Antibody substitutions against a bacterial TfoX C-terminal domain-containing protein

The target was a bacterial TfoX C-terminal domain-containing protein: MKPVNDLSQLRNLGAKSAEMLAKVGICTAQDLRQLGAVQAYLRVIESGSKPSLNLLWAIEGALTDRDWRDIAQDEALPLLLAVEDAQKPIS

The starting antibody Fv, with its heavy chain (HC) and light chain (LC) each numbered sequentially, was: VH: QITLKESGPTLVKPTQTLTLTCTFSGFSLSTTGAWVSWIRQPPGKALEWLALINYDGYTANNPSLKSRLTVTKDTSKNQVVLTMTNMDPVDTATYYCARLQSGEDGDYWGQGTLVTVSS VL: DIQMTQSPSSLSTSVGDRVTITCRASQGISNKLAWYQQKPGKAPKLLIYEASNLQSGVASRFSGSGSGTDFTFTISSLQPEDVATYFCQQRYRNPFTFGQGTKLEIK

All structures and binding changes here were predicted by a computational model rather than measured.

The first candidate was HC W35->V, in CDR-H1, where the tryptophan lay against target L77, L80, L81 and E84. Predicted binding improved, and the substitution was kept. Valine retained only the L80 contact, while HC T32 reached target Q87 and HC E104 hydrogen-bonded to target S91. Some neighboring contacts were lost, but removing the bulky ring may have let the antibody settle more comfortably against the target helix.

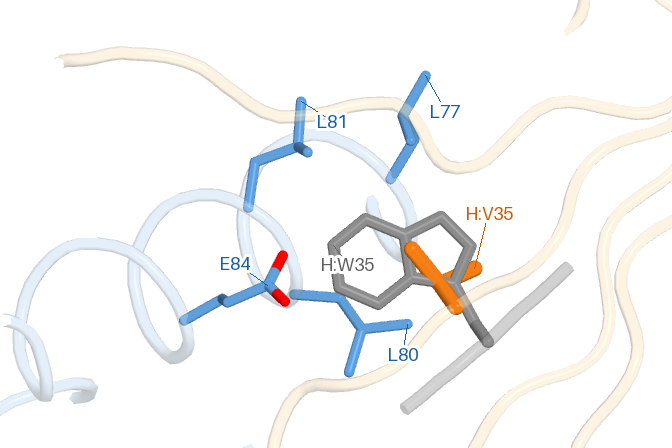
HC W35->V beside target L77, L80, L81 and E84, with the old side chain gray, the new one orange and target residues blue. Each close-up shows one of several predicted models, with close polar atoms joined by dashes; the description keeps to bonds found in a majority of the models.

In CDR-H3, HC Q101->Y replaced a glutamine that touched and hydrogen-bonded to target E84. The modelled interaction got weaker than in the best design so far. The candidate could not be placed reliably, so a poor fit for the larger ring is only a guess.

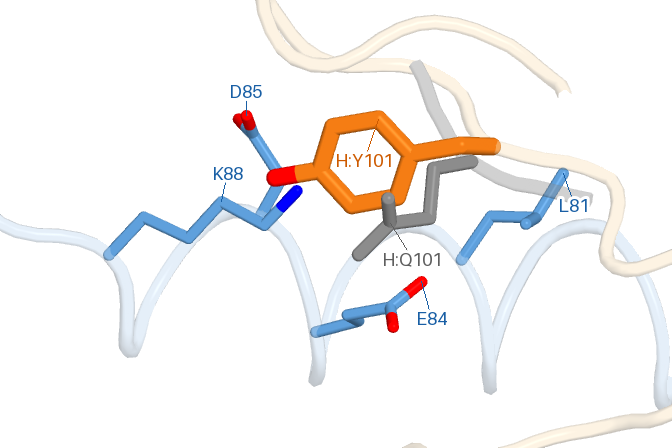
HC Q101->Y with target L81, E84, D85 and K88.

LC F96->L changed a CDR-L3 phenylalanine that rested on target L77 and P78. This was a much poorer predicted binder, with no dependable structure. In this setting, leucine may have covered the hydrophobic patch less well than the ring did.

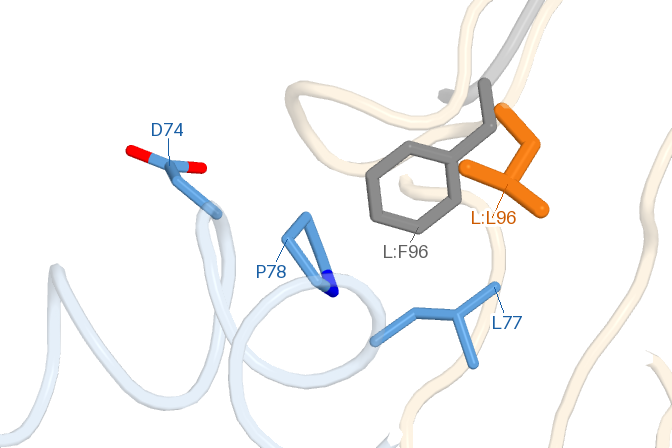
LC F96->L with target D74, L77 and P78.

HC R99->Y/L100->F altered adjacent CDR-H3 residues: the arginine formed a salt bridge with target E84, and the leucine contacted target L77. The pair was predicted to boost binding and was carried forward. HC F100 stayed on L77, while HC Y99 only grazed E84. HC S102 gained contact with target L81 and a backbone hydrogen bond to E84, and HC Y58 met target W57. Better packing may have outweighed the lost salt bridge, though neither substitution can be credited alone.

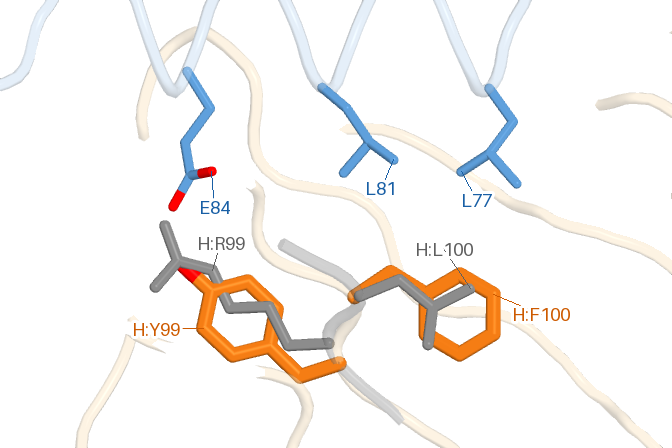
HC R99->Y/L100->F with target L77, L81 and E84.

Next came LC R91->S, at a CDR-L3 arginine that leaned on target L77 in the best design so far. Predicted binding fell sharply. The binding geometry was uncertain, but serine was probably too short to supply the packing of arginine's long side chain.

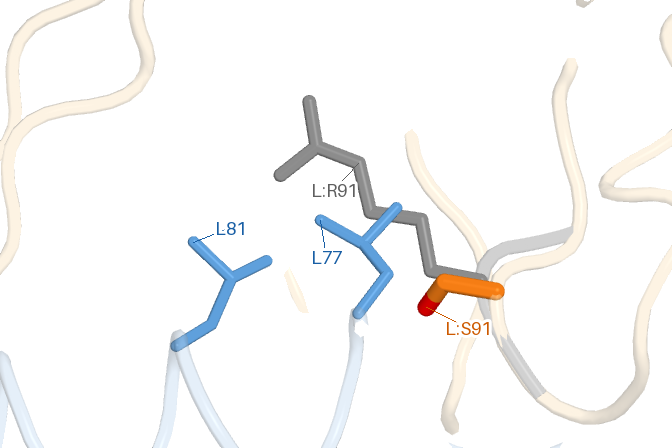
LC R91->S laid onto the earlier design's pose, with target L77 and L81.

LC F96->P returned to the phenylalanine on target L77 and P78. The modelled interaction became much weaker, and no trustworthy arrangement emerged. Proline lacks the aromatic ring's reach and restricts the backbone, either of which could have hurt.

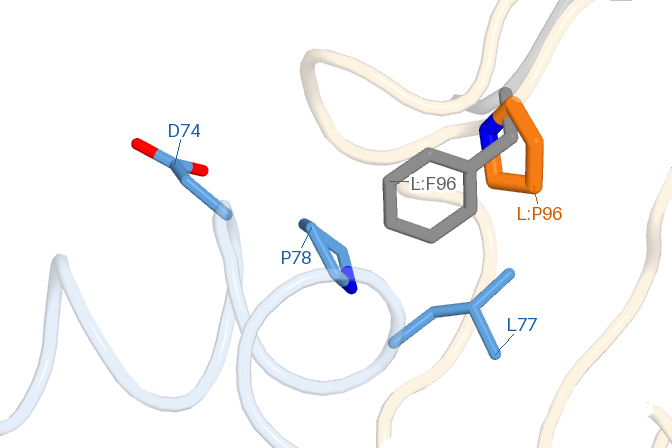
LC F96->P with target D74, L77 and P78.

In CDR-H2, HC N54->A shortened an asparagine that sat against target L80. The result was a far better predicted binder and became the best design so far. Alanine still touched L80, HC V35 now reached target L77, and hydrogen bonds formed from the HC T32 backbone to target Q87 and from HC S102 to target D85. A methyl group likely suited the leucine better than a polar amide did, allowing a closer fit overall.

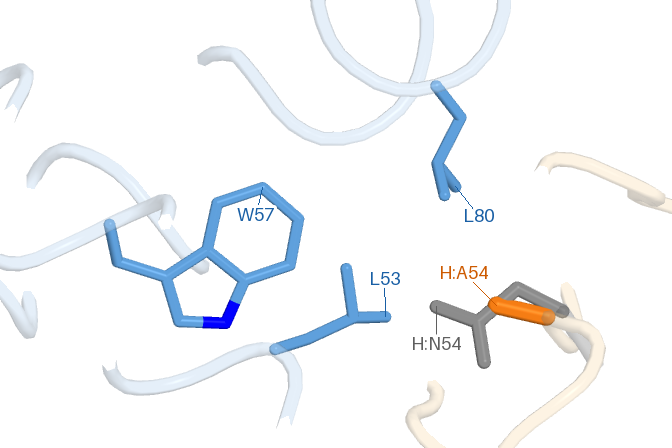
HC N54->A with target L53, W57 and L80.

HC A60->K lengthened a CDR-H2 residue that only brushed target A72 and Q73. It was predicted to diminish binding greatly. Lysine pressed against Q73, but the contacts with target L77, D85 and Q87 that had arrived with HC A54 disappeared. The long side chain may have nudged the antibody out of its close fit.

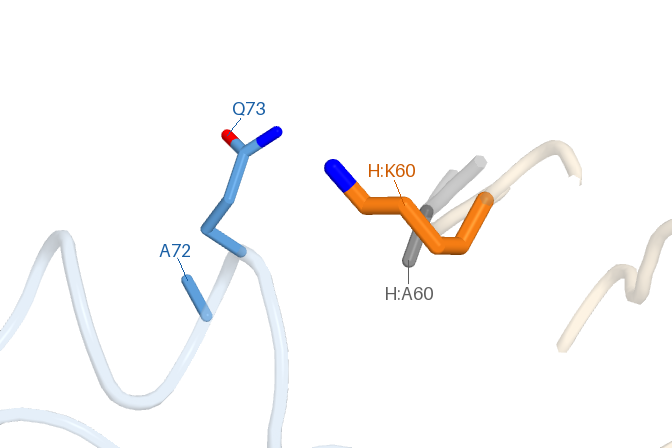
HC A60->K with target A72 and Q73.

HC A60->G removed the same alanine's methyl group from beside target A72 and Q73. Predicted binding was essentially unchanged, so alanine stayed. Glycine made no lasting contact, HC V35 lost target L77, and LC R93 gained a salt bridge to target D74. The methyl group apparently contributed little.

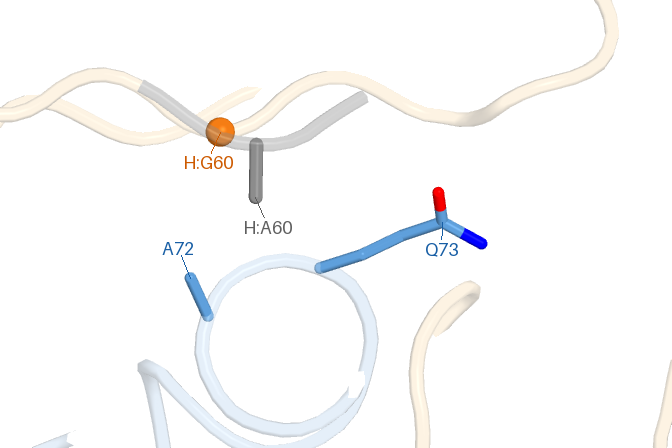
HC A60->G with target A72 and Q73.

HC Q101->Y was then tried on the updated design, where the glutamine merely skimmed target L81 and E84. Predicted binding was reduced. Tyrosine lay against E84 and HC Y99 hydrogen-bonded to it, but HC S102 lost its backbone bond to that residue and HC V35 lost target L77. Accommodating the ring seemed to cost more than it returned.

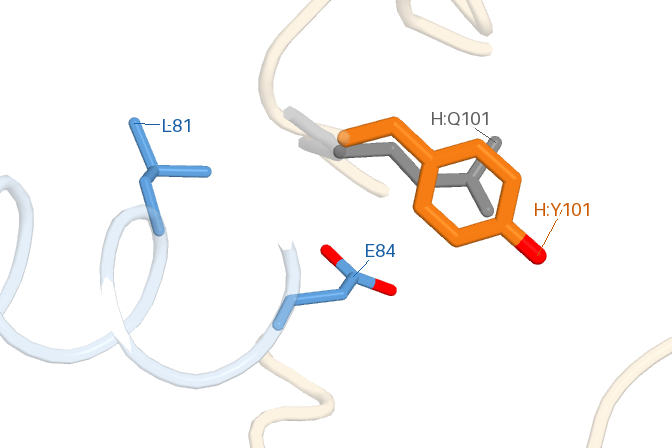
HC Q101->Y with target L81 and E84.

LC Y92->R replaced a CDR-L3 tyrosine in marginal contact with target D74, E75 and P78. The modelled interaction stayed about as strong, and the substitution was not kept. Arginine formed a salt bridge with E75, and LC R93 formed one with D74. However, the new positive charge also sat near target R66, so attraction and repulsion may have cancelled.

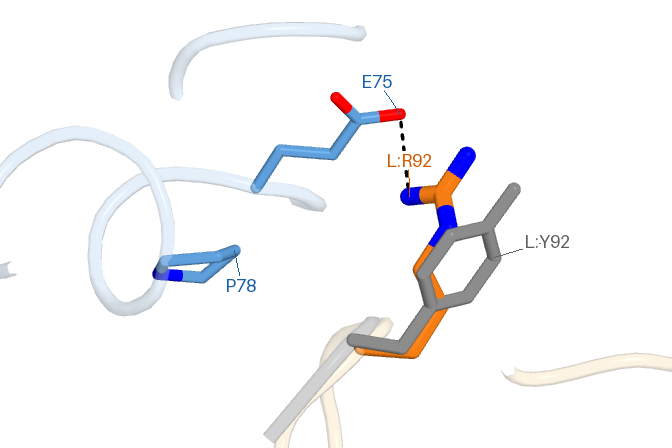
LC Y92->R with target E75 and P78.

HC L52->V trimmed a CDR-H2 leucine that contacted target L77. This candidate was a far poorer predicted binder. Valine had no consistent hold on the target, and HC V35 also slipped off L77. Hydrophobicity alone was apparently not enough without leucine's reach.

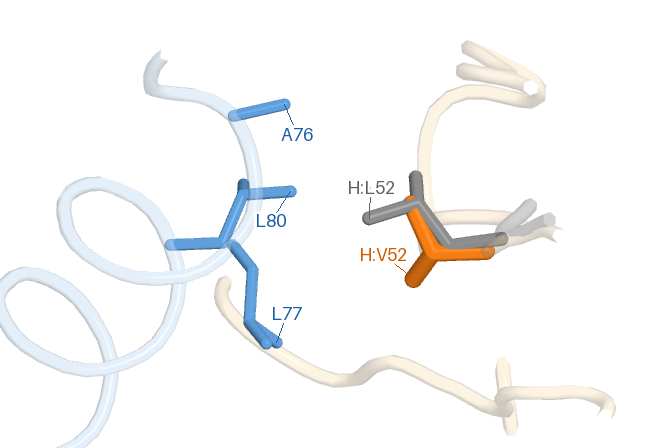
HC L52->V with target A76, L77 and L80.

LC N94->Y changed a CDR-L3 asparagine that hydrogen-bonded to the backbone of target Q73, rested on target D74 and shared a backbone-to-backbone hydrogen bond with it. Predicted binding dropped steeply. The new contacts could not be established, but tyrosine probably could not reproduce the compact amide's fit against the target backbone.

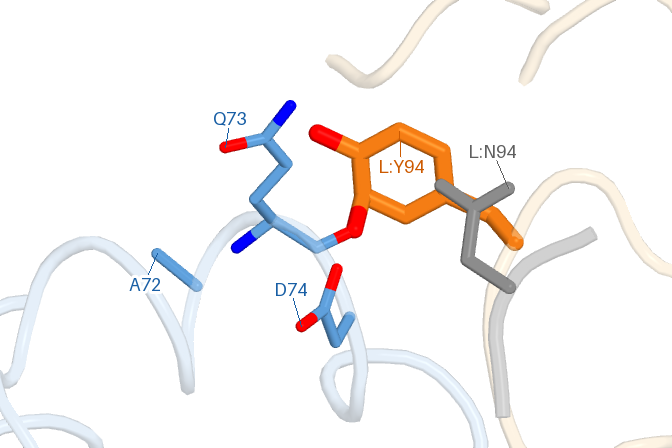
LC N94->Y with target A72, Q73 and D74.

LC Y92->M revisited the tyrosine at the fringe of target D74, E75 and P78. Predicted binding held roughly level, and tyrosine was retained. Methionine touched the same residues just as lightly, suggesting that this position carried little of the interface.

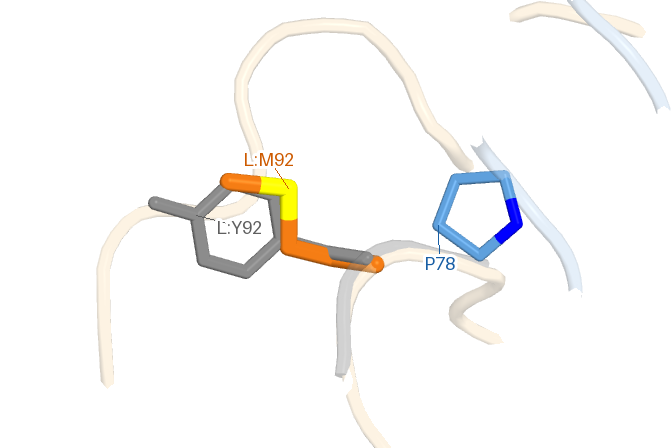
LC Y92->M with target P78.

HC G33->V/LC N94->H changed a CDR-H1 glycine in faint contact with target L80, V83 and E84, together with the asparagine bonded to target Q73 and D74. The modelled interaction got far weaker, leaving the geometry unresolved. Valine may have crowded the helix or histidine may have disrupted the hydrogen bonds, but the effects could not be separated.

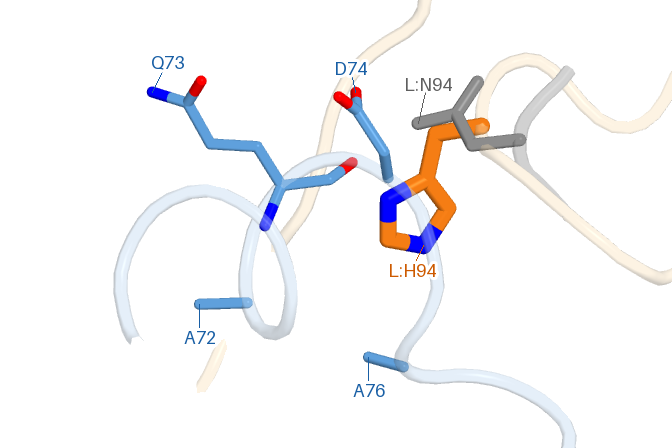
LC N94->H with target A72, Q73, D74 and A76.

HC G103->R added a side chain to a CDR-H3 glycine that scarcely reached target K88. This was predicted to boost binding, and it was kept. Arginine formed a salt bridge with target D85, hydrogen-bonded to the backbones of target D85 and P89, and lay along D85 and K88. These gains likely outweighed the nearby positive charge of K88 and the lost contact between HC S102 and target L81.

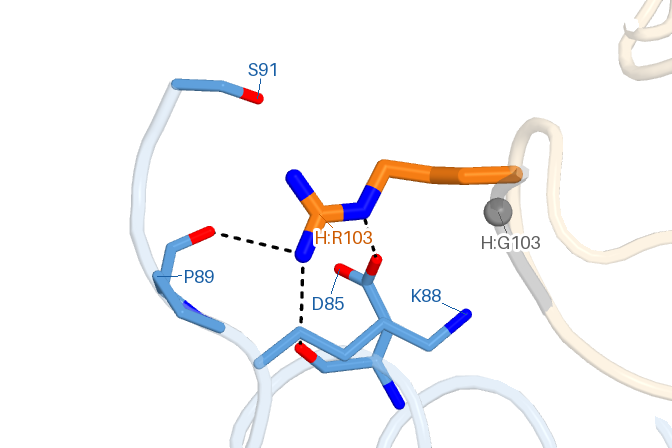
HC G103->R with target D85, K88, P89 and S91.

Next door, HC S102->Y replaced a serine that hydrogen-bonded to target E84, D85 and K88. The candidate was a poorer predicted binder. Tyrosine lay against target L81 and D85, but of the hydrogen bonds it kept only the backbone one to E84. HC D105 also lost its salt bridge to K88. The added packing probably did not repay the damage to this polar network.

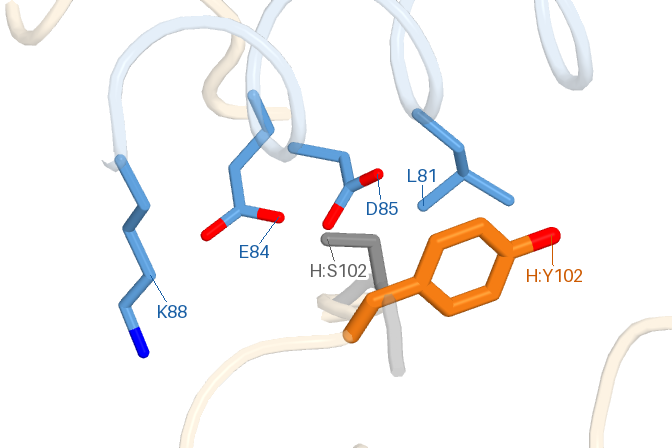
HC S102->Y with target L81, E84, D85 and K88.

HC Y58->F/LC F96->L changed a CDR-H2 tyrosine that touched target W57 and A72 and hydrogen-bonded to the A72 backbone, along with the phenylalanine on target L77 and P78. Predicted binding was about the same, and the pair was not adopted. HC F58 lost the hydrogen bond but added contacts with target L53 and A76, while LC L96 kept only L77. Since LC F96->L alone had fared badly, HC F58 may have compensated, although the substitutions kept in between could also have made leucine tolerable.

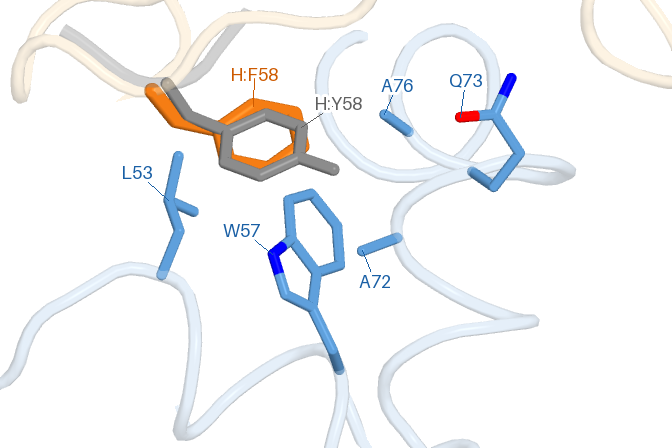
HC Y58->F with target L53, W57, A72, Q73 and A76.

The best design overall carried HC W35->V/N54->A/R99->Y/L100->F/G103->R with an unchanged LC. It was a far better predicted binder than the start, and its interface was modelled with confidence. Its sequence was: VH: QITLKESGPTLVKPTQTLTLTCTFSGFSLSTTGAVVSWIRQPPGKALEWLALIAYDGYTANNPSLKSRLTVTKDTSKNQVVLTMTNMDPVDTATYYCAYFQSREDGDYWGQGTLVTVSS VL: DIQMTQSPSSLSTSVGDRVTITCRASQGISNKLAWYQQKPGKAPKLLIYEASNLQSGVASRFSGSGSGTDFTFTISSLQPEDVATYFCQQRYRNPFTFGQGTKLEIK

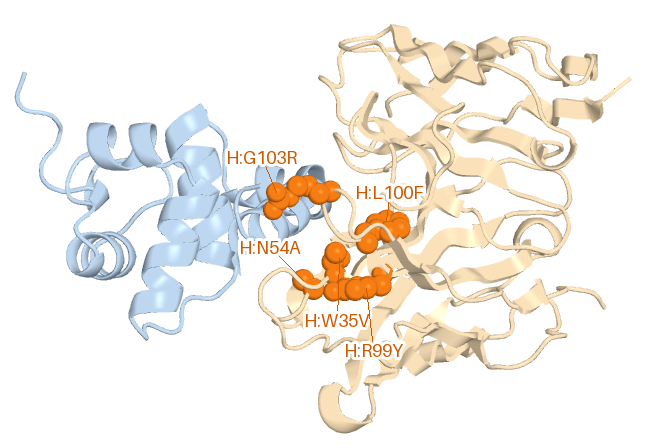
The whole final complex, with the target pale blue, the antibody pale orange and side chains that differ from the start as orange spheres.

Taken together, the predictions favored well-sized hydrophobic side chains around target L77 and L80: small ones at HC 35 and 54, and a full-length leucine at HC 52. The aromatic pair HC Y99/F100 was favored as a unit, with HC F100 joining the long LC R91 and the ring of LC F96 on L77. On either side of this patch, the predictions favored polar contacts. LC N94 held the backbone of target Q73 and D74, while a small hydrogen-bonding serine at HC 102 and an arginine at HC 103 engaged the target stretch from E84 to P89.

The predictions argued against tyrosine at HC 101, HC 102 or LC 94, lysine at HC 60, proline at LC 96, and shortening HC L52 or LC R91. Leucine at LC 96 was tolerated only in a later design alongside HC F58, whereas LC 92 accepted both arginine and methionine with little predicted effect.